Designing a nanobody against an anti-sigma factor antagonist

The target is an anti-sigma factor antagonist from Chloroflexota, or possibly one domain of it. Its binding site is mostly helical, with adjoining loops, and mixes hydrophobic side chains with polar and positively charged ones. None of these binders has been made or tested, so all structures and binding outcomes are computed predictions.

Target sequence: MKIEVETIQAPVTISVISLIGELDASNYLTLVEKAADLYQLGTRNLLIDLSQVPFMASSGLVAFHRVALIMREESPAESEDQWNPMRAIAHEVQSESGQDRHCKLLNPQSRVAQTLQVTGFDKILAIYFDREEALASFS

Starting nanobody: EVQLVESGGGLVQAGGSLRLSCVASGIDVSERIMAWYRQPPGNERDWVATIWAEAEFYADSVKGRFTVSRDNAKNTLYLQMNSLEPEDTATYYCWDLDYYIWGQGTLVTVSS

A model of the two together, with the target as the first chain:
Amino acid sequence: MKIEVETIQAPVTISVISLIGELDASNYLTLVEKAADLYQLGTRNLLIDLSQVPFMASSGLVAFHRVALIMREESPAESEDQWNPMRAIAHEVQSESGQDRHCKLLNPQSRVAQTLQVTGFDKILAIYFDREEALASFS
Amino acid sequence: EVQLVESGGGLVQAGGSLRLSCVASGIDVSERIMAWYRQPPGNERDWVATIWAEAEFYADSVKGRFTVSRDNAKNTLYLQMNSLEPEDTATYYCWDLDYYIWGQGTLVTVSS
Repeated sequence: MKIEVETIQAPVTISVISLIGELDASNYLTLVEKAADLYQLGTRNLLIDLSQVPFMASSGLVAFHRVALIMREESPAESEDQWNPMRAIAHEVQSESGQDRHCKLLNPQSRVAQTLQVTGFDKILAIYFDREEALASFS
Repeated sequence: EVQLVESGGGLVQAGGSLRLSCVASGIDVSERIMAWYRQPPGNERDWVATIWAEAEFYADSVKGRFTVSRDNAKNTLYLQMNSLEPEDTATYYCWDLDYYIWGQGTLVTVSS
């Protein structure tokens, strides 16, 4: 899996992370590490472009959740080490507490979009199918 | 080799109940994201219910009537279907997210 980053200086700073290839247990931590690096460089708003991701395993849900925790200023290591991450995600989906303001998803392909919908993950992170609409949503 | 085998389908009168089973081999059903789908005759496959961890999610059309569960000792996923309606007539499939595999399906026919 390749990761490409573009930083946009609109009214707010947004980092756009483009994932290229399959997202699974062998590589999902690479995304988490990239998000942590961007956070340390000042990024607080993150858009994950999924248009080039043909397949995502359940570990992709873990990656997106950890990225969202990073952008909320929560320790990803403390949360991940102390909890079963899949159980933590399921509880958050069931809580219906609302979508994250700082981390959003863009252009999932049909198979990945279906996975996000049937797990209710779209209740945690907003999903956009238009880049300009997604970027505008951060302000 | 990962396999999912559905069973328990059949003919039932409206208002009746059935329990479908999905026996897995090659994977352990505990803690997995698994789902039931159904394909009505001549239509697309529709999502019915998802189970992962202790969470259960249902399509609006089956809420309150259907219950998804699993028995880890038998490595089996279940769908309990109550208050069946003719609209529930379909071939029902078990599904695993990570392997993205389907069983062969089990036919449920609900007569009026």

Numbering is sequential along each chain, with no antibody scheme. Each design is built from and compared with the best so far, the working design.

We begin in the binder's CDR3 loop, changing aspartate 98 to threonine. The aspartate hydrogen-bonds to both the backbone and side chain of the target's Ser58. If the binder carried this substitution, would binding get stronger? No, it is predicted to weaken greatly, and we keep the starting design. No reliable bound arrangement emerges. Plausibly, a short, branched, neutral side chain cannot replace a carboxylate that accepts those hydrogen bonds.

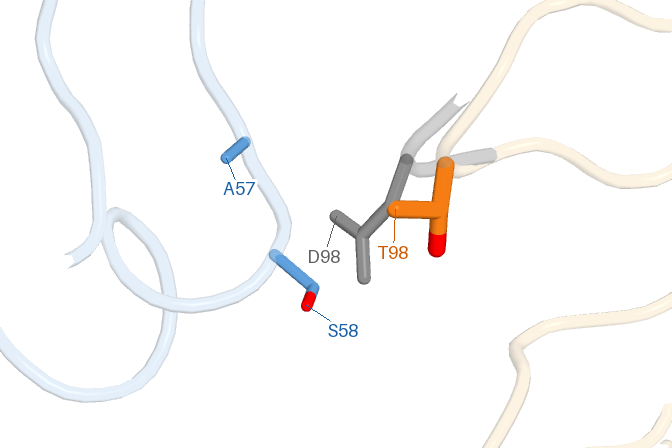
Aspartate 98 to threonine beside the target's Ala57 and Ser58, with the old side chain gray, the new one orange and target residues blue. In every panel, a dashed line is a polar contact in that particular model; the text counts only contacts that most of the models share.

In CDR2, the binder's Trp52 lies against the target's Met86, Ile89, Ala90 and Thr119. Is tryptophan 52 to phenylalanine worth pursuing? Yes, it is predicted to bind better, and it becomes the working design. The smaller ring keeps all but Met86, and the binder's Ala55 gains the target's Ala90, although contacts with the target's Gln94 and Val118 lapse elsewhere. This largely hydrophobic patch may accommodate a single ring more comfortably.

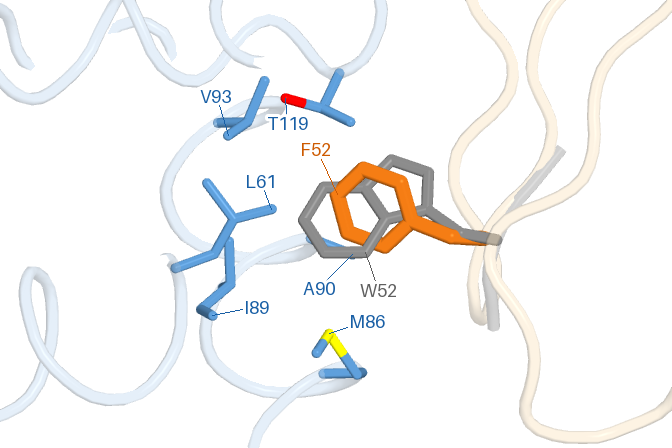
Tryptophan 52 to phenylalanine among the target's Met86, Ile89, Ala90 and Thr119.

Nearby, the binder's Glu54 forms a salt bridge with the target's Arg87. How does affinity respond to changing glutamate 54 to leucine? Predicted affinity holds about steady, and the glutamate stays. Leucine gives up the bridge and only grazes the target's Gln94. The charge pair apparently adds little, perhaps because water competes for both partners.

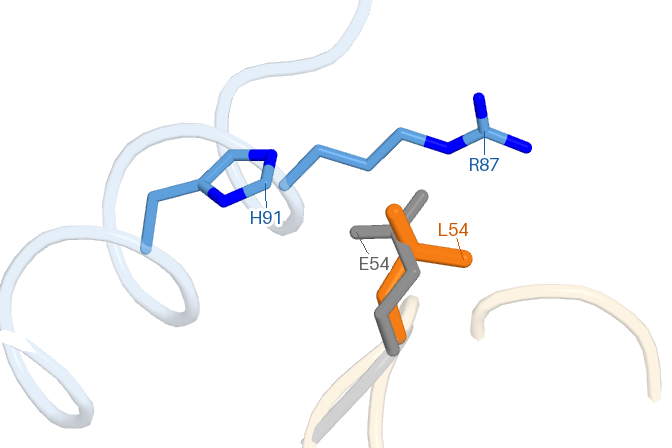
Glutamate 54 to leucine near the target's Arg87 and His91.

The binder's Phe52 now rests on the target's Ile89, Ala90 and Thr119. What does phenylalanine 52 to proline do to complex formation? It is predicted to be strongly disfavored, so phenylalanine remains. The model finds no convincing placement for the binder. Proline probably leaves the hydrophobic patch uncovered, and its constrained backbone may distort CDR2.

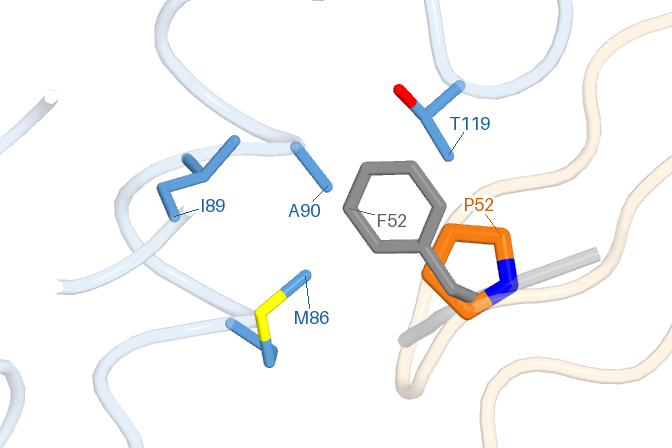
Phenylalanine 52 to proline, with the target's Met86, Ile89, Ala90 and Thr119.

In CDR1, the binder's Ile33 touches the target's Ser58, Met86 and Thr119. Does isoleucine 33 to valine sacrifice binding strength? No, predicted strength improves, and valine joins the working design. It only brushes those residues, and CDR3 loses some contact with the target's Ala57 and Ser58. The contacts do not explain the gain, though relief of crowding is possible.

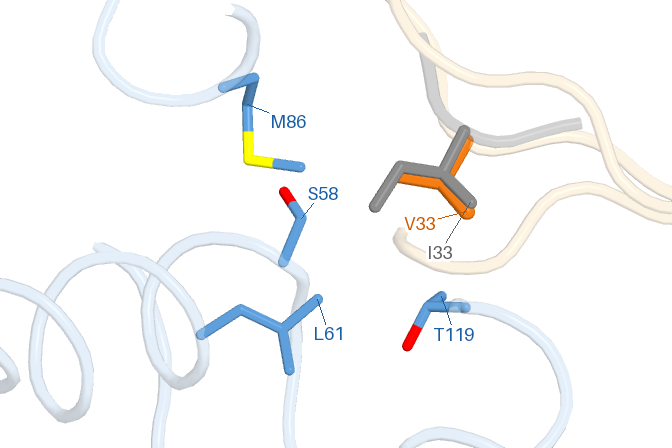
Isoleucine 33 to valine beside the target's Ser58, Met86 and Thr119.

The binder's Ala55, in CDR2, sits against the target's Ala90 and Gln94. Would changing alanine 55 to glutamate strengthen binding? No, binding is expected to weaken, and the substitution is dropped. Glutamate keeps both contacts and even hydrogen-bonds to Gln94, while the binder's Phe57 trades the target's Thr119 for Gln94. Drawing a charge out of water beside a nonpolar alanine may cost more than the new bond repays.

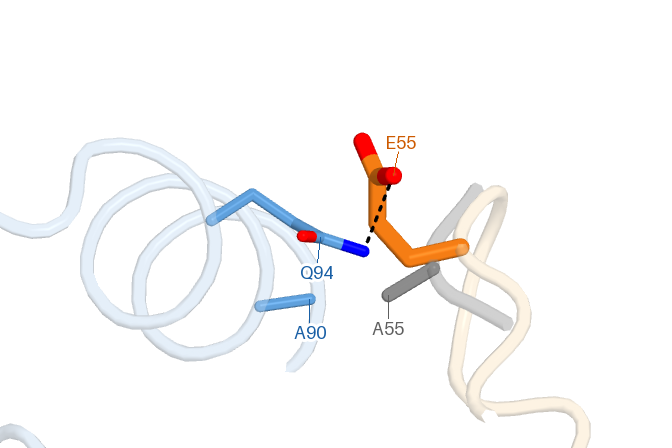
Alanine 55 to glutamate beside the target's Ala90 and Gln94.

Now we pair aspartate 98 to serine with tyrosine 100 to phenylalanine in CDR3. The aspartate holds the target's Ser58, while the tyrosine touches the target's Phe55 and hydrogen-bonds to its Arg111. Is this pair worth taking further? No, it is predicted to bind far worse, and neither is kept. Serine retains the bond to Ser58's side chain but loses the backbone bond. Phenylalanine touches the same neighbors but lacks a hydroxyl to bond with Arg111. Either loss could be responsible.

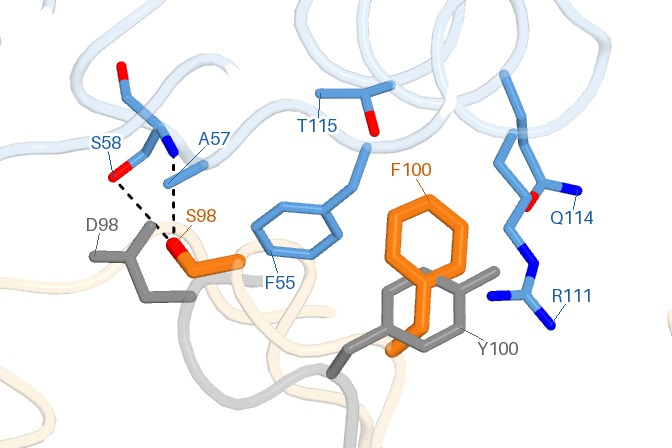
Aspartate 98 to serine and tyrosine 100 to phenylalanine near the target's Phe55, Ser58 and Arg111.

With valine at position 33, the binder's Phe52 contacts the target's Met86, Ile89, Ala90 and Thr119. How does affinity change if we return phenylalanine 52 to tryptophan? Predicted affinity falls, so we keep phenylalanine. Tryptophan touches all of these plus the target's Leu61, and the binder's Glu31 gains a salt bridge to the target's Arg87 as Glu54 loses some contact there. The added contacts do not account for the drop, but the larger ring may again fit less comfortably.

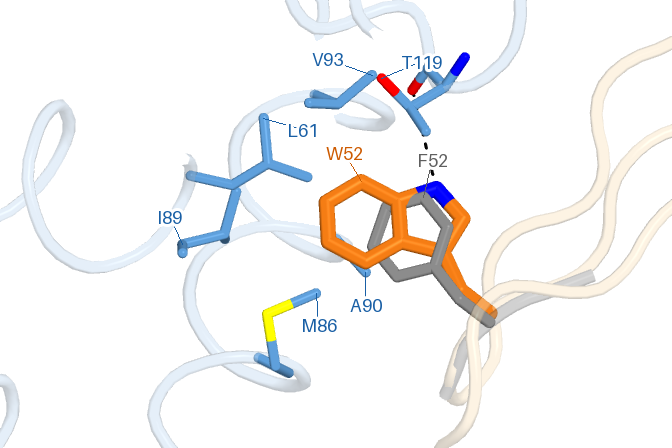
Phenylalanine 52 to tryptophan among the target's Leu61, Met86, Ile89, Ala90 and Thr119.

Further along CDR2, the binder's Phe57 lies over the target's Val93, Thr119 and Gly120. What would phenylalanine 57 to arginine mean for the complex? Its formation is predicted to be favored, and arginine is carried forward. It keeps Thr119 and Gly120 and hydrogen-bonds to the backbone of the target's Gln117 and Val118. Carbonyls near a helix end often welcome donors, and these bonds seem to outweigh the like charge of the target's nearby Lys123.

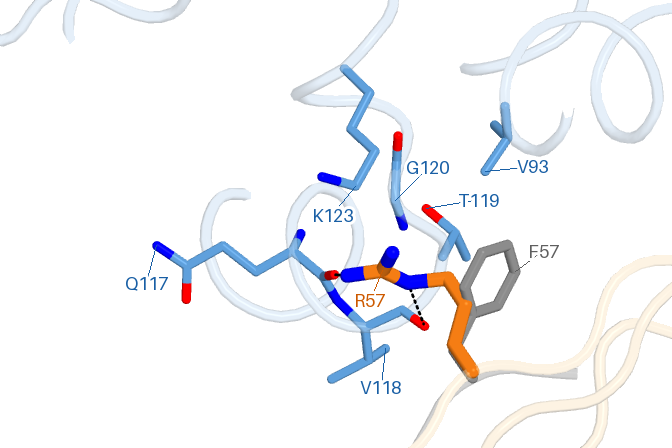
Phenylalanine 57 to arginine near the target's Gln117, Val118, Thr119, Gly120 and Lys123.

The binder's Thr50, also in CDR2, touches the target's Val118 and hydrogen-bonds to its backbone. Does threonine 50 to asparagine cost binding strength? Yes, the predicted cost is large, and threonine stays. No dependable complex is modelled. Asparagine can donate hydrogen bonds too, but its longer, flat amide probably cannot reproduce threonine's compact fit.

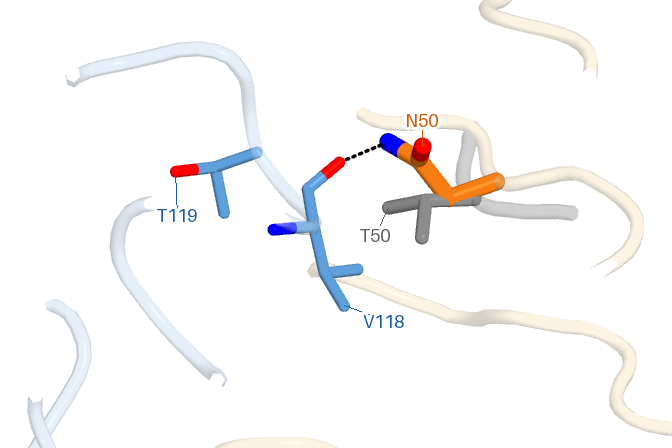
Threonine 50 to asparagine beside the target's Val118 and Thr119.

Next come aspartate 98 to leucine and tyrosine 100 to glutamate, together. The aspartate bonds to the target's Ser58, and the tyrosine leans on its Arg111. If the binder carried both, would it hold more tightly? No, predicted binding is much weaker, and both are discarded. The binder's position becomes uncertain. Leucine's side chain cannot hydrogen-bond, which fits the earlier losses at position 98, but the glutamate's share is unknown.

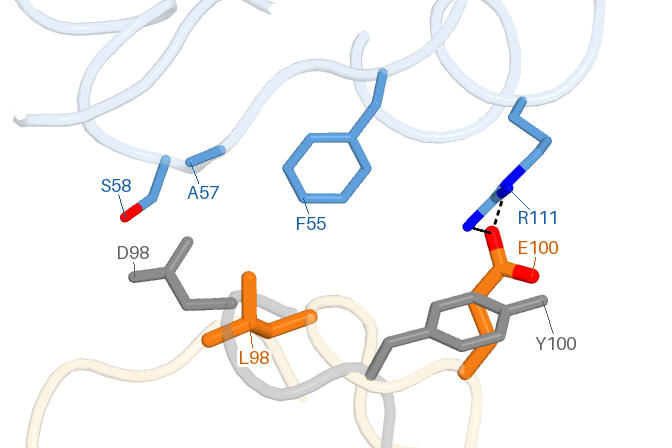
Aspartate 98 to leucine and tyrosine 100 to glutamate near the target's Phe55, Ser58 and Arg111.

The binder's Arg57 bonds to the backbone of the target's Gln117 and Val118 and touches its Thr119 and Gly120. Is arginine 57 to asparagine worth pursuing? Not for binding, which is predicted to be about unchanged, so arginine remains. Asparagine keeps the backbone bonds while shedding both the other contacts and the like charge near the target's Lys123. This suggests that donating hydrogen bonds matters more here than being positive.

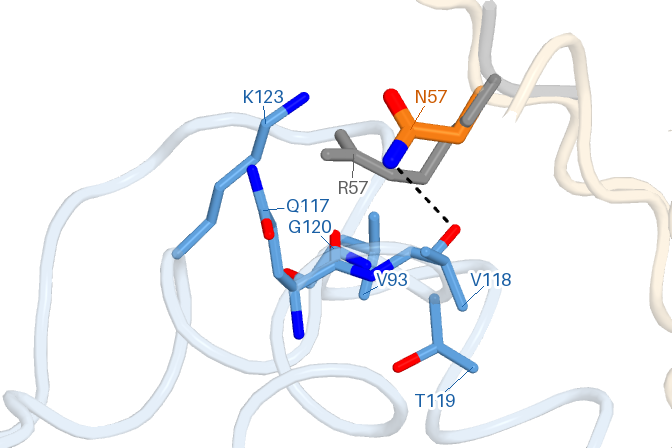
Arginine 57 to asparagine near the target's Gln117, Val118 and Lys123.

In CDR3, the binder's Leu97 nestles against the target's Ser58 and Thr115. What happens to affinity with leucine 97 to tyrosine? Predicted affinity falls sharply, and leucine is retained. Tyrosine touches Thr115 and the target's Val118 but leaves Ser58. New hydrogen bonds appear to the target's Asn84 and Met56, yet the binder's Thr50 loses its bond to Val118, and Glu54 its bond to the target's Gln94. The bulky ring likely shifts the whole interface.

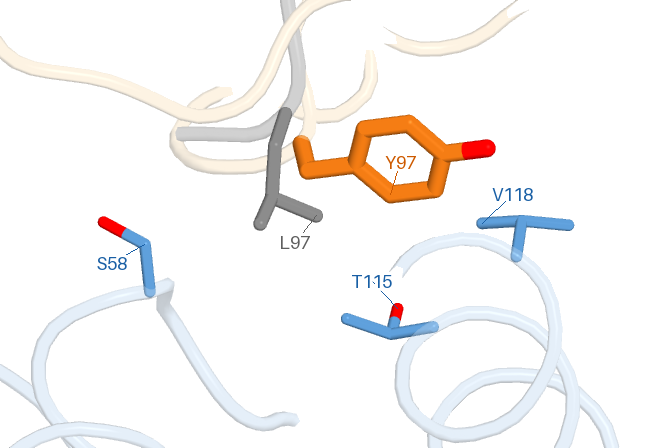
Leucine 97 to tyrosine among the target's Ser58, Thr115 and Val118.

Consider glutamate 54 to isoleucine together with arginine 57 to lysine. The glutamate's backbone bonds to the target's Gln94, and the arginine bonds to the target's backbone at Gln117 and Val118. How does complex formation fare? It is predicted to be disfavored, and neither is adopted. Isoleucine touches the target's His91 instead, and the binder's Phe52 loses the target's Ile89. Lysine stays near the target's Lys123 but makes no backbone bonds. Since position 54 tolerated leucine, lysine is the likelier cause, though this design cannot separate them.

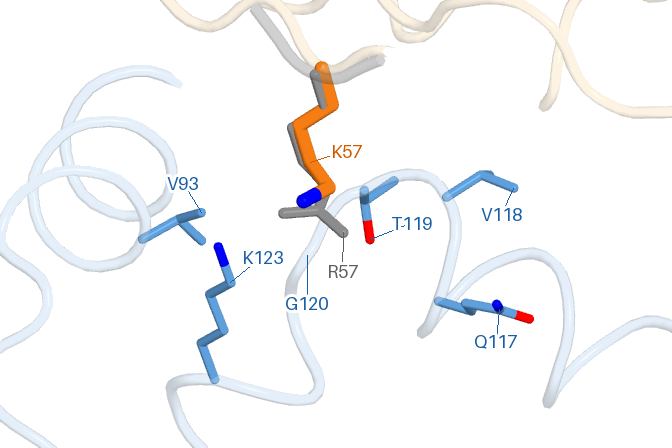
Arginine 57 to lysine near the target's Gln117, Val118, Thr119, Gly120 and Lys123.

The binder's Phe52 still covers the target's Met86, Ile89, Ala90 and Thr119. Does phenylalanine 52 to methionine give up binding strength? No, predicted strength is roughly preserved, and the working design is unchanged. Methionine reaches the same residues, so the patch seems to need a hydrophobic group of moderate size, aromatic or not.

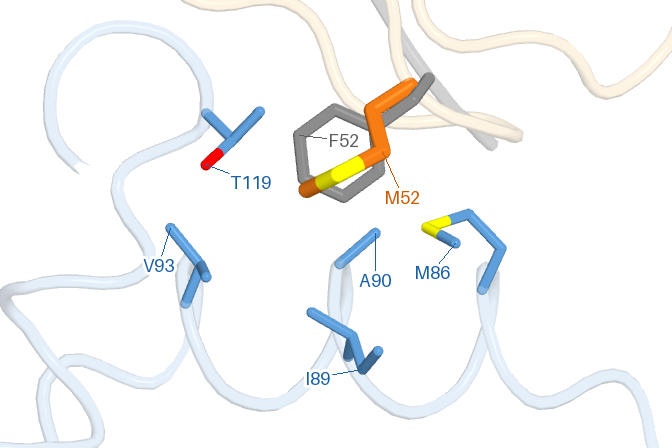
Phenylalanine 52 to methionine among the target's Met86, Ile89, Ala90 and Thr119.

We return to the binder's Arg57, with its bonds to the backbone of the target's Gln117 and Val118. Would arginine 57 to tyrosine make binding stronger? No, it is predicted to weaken, so arginine stays. Tyrosine rests against the target's Val93 and Thr119, much as phenylalanine did, without those bonds. Its rigid ring presumably points the hydroxyl away from the carbonyls.

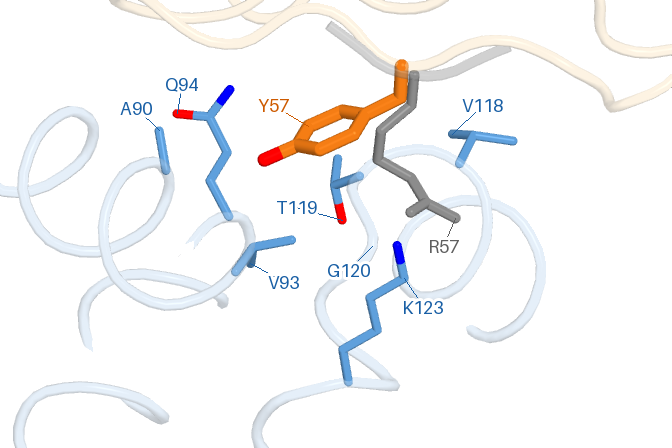
Arginine 57 to tyrosine near the target's Val93, Val118, Thr119 and Gly120.

Now we combine alanine 55 to leucine with tyrosine 100 to aspartate. The alanine touches the target's Ala90 and Gln94, and the tyrosine its Arg111. Is this combination worth pursuing? Yes, it is predicted to bind better, and both are kept. Leucine extends to the target's Val93, while aspartate touches the target's Phe55 and forms a salt bridge with Arg111. Added hydrophobic contact and charge pairing could each help, but neither is tested alone.

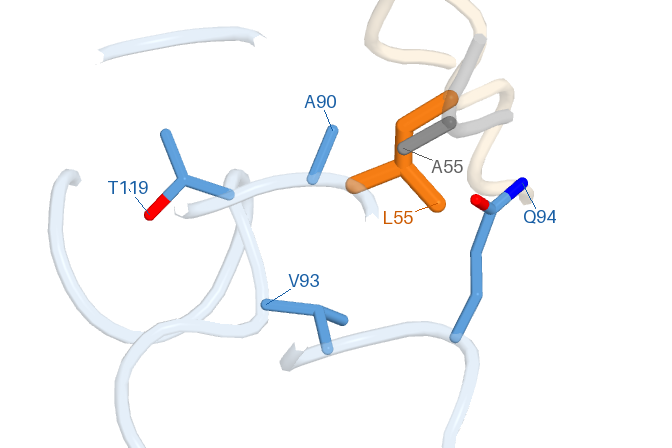
Alanine 55 to leucine beside the target's Ala90, Val93 and Gln94.

This is the best design overall, with a confidently modelled interface and far better predicted binding than the start. It carries isoleucine 33 to valine, tryptophan 52 to phenylalanine, alanine 55 to leucine, phenylalanine 57 to arginine and tyrosine 100 to aspartate.

Final nanobody: EVQLVESGGGLVQAGGSLRLSCVASGIDVSERVMAWYRQPPGNERDWVATIFAELERYADSVKGRFTVSRDNAKNTLYLQMNSLEPEDTATYYCWDLDYDIWGQGTLVTVSS

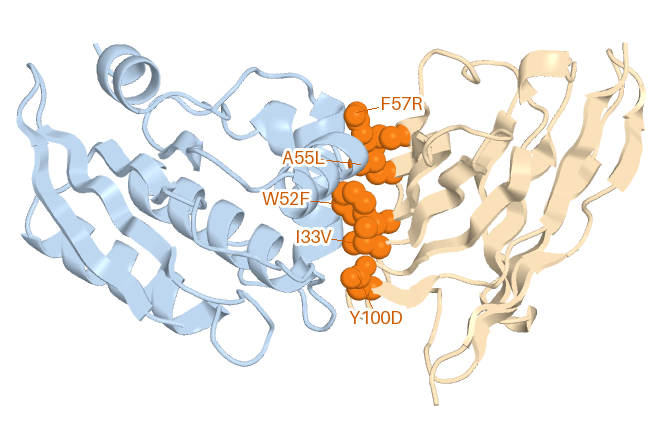
The final complex, with the target pale blue, the binder pale orange and side chains that differ from the start as orange spheres.

So what does this target want? The predictions favor preserving the binder's Asp98, Thr50 and Leu97: a carboxylate for the target's Ser58, a compact hydroxyl-bearing side chain for its Val118, and a modest aliphatic one against its Thr115. At binder position 52 they favor phenylalanine or methionine over the target's Met86, Ile89, Ala90 and Thr119, and at position 57 a donor that reaches the backbone of the target's Gln117 and Val118, such as arginine or asparagine. Valine is preferred to isoleucine at position 33. Leucine at 55 and aspartate at 100 are supported only as a pair, while the charge at 54 appears dispensable.

The predictions argue against proline or tryptophan at binder position 52, asparagine at 50, glutamate at 55, aromatic rings at 57, tyrosine at 97 and the replacements tried at 98. Throughout, well-fitted side chains and hydrogen bonds to the target's backbone appear to matter more than simply touching more of its surface.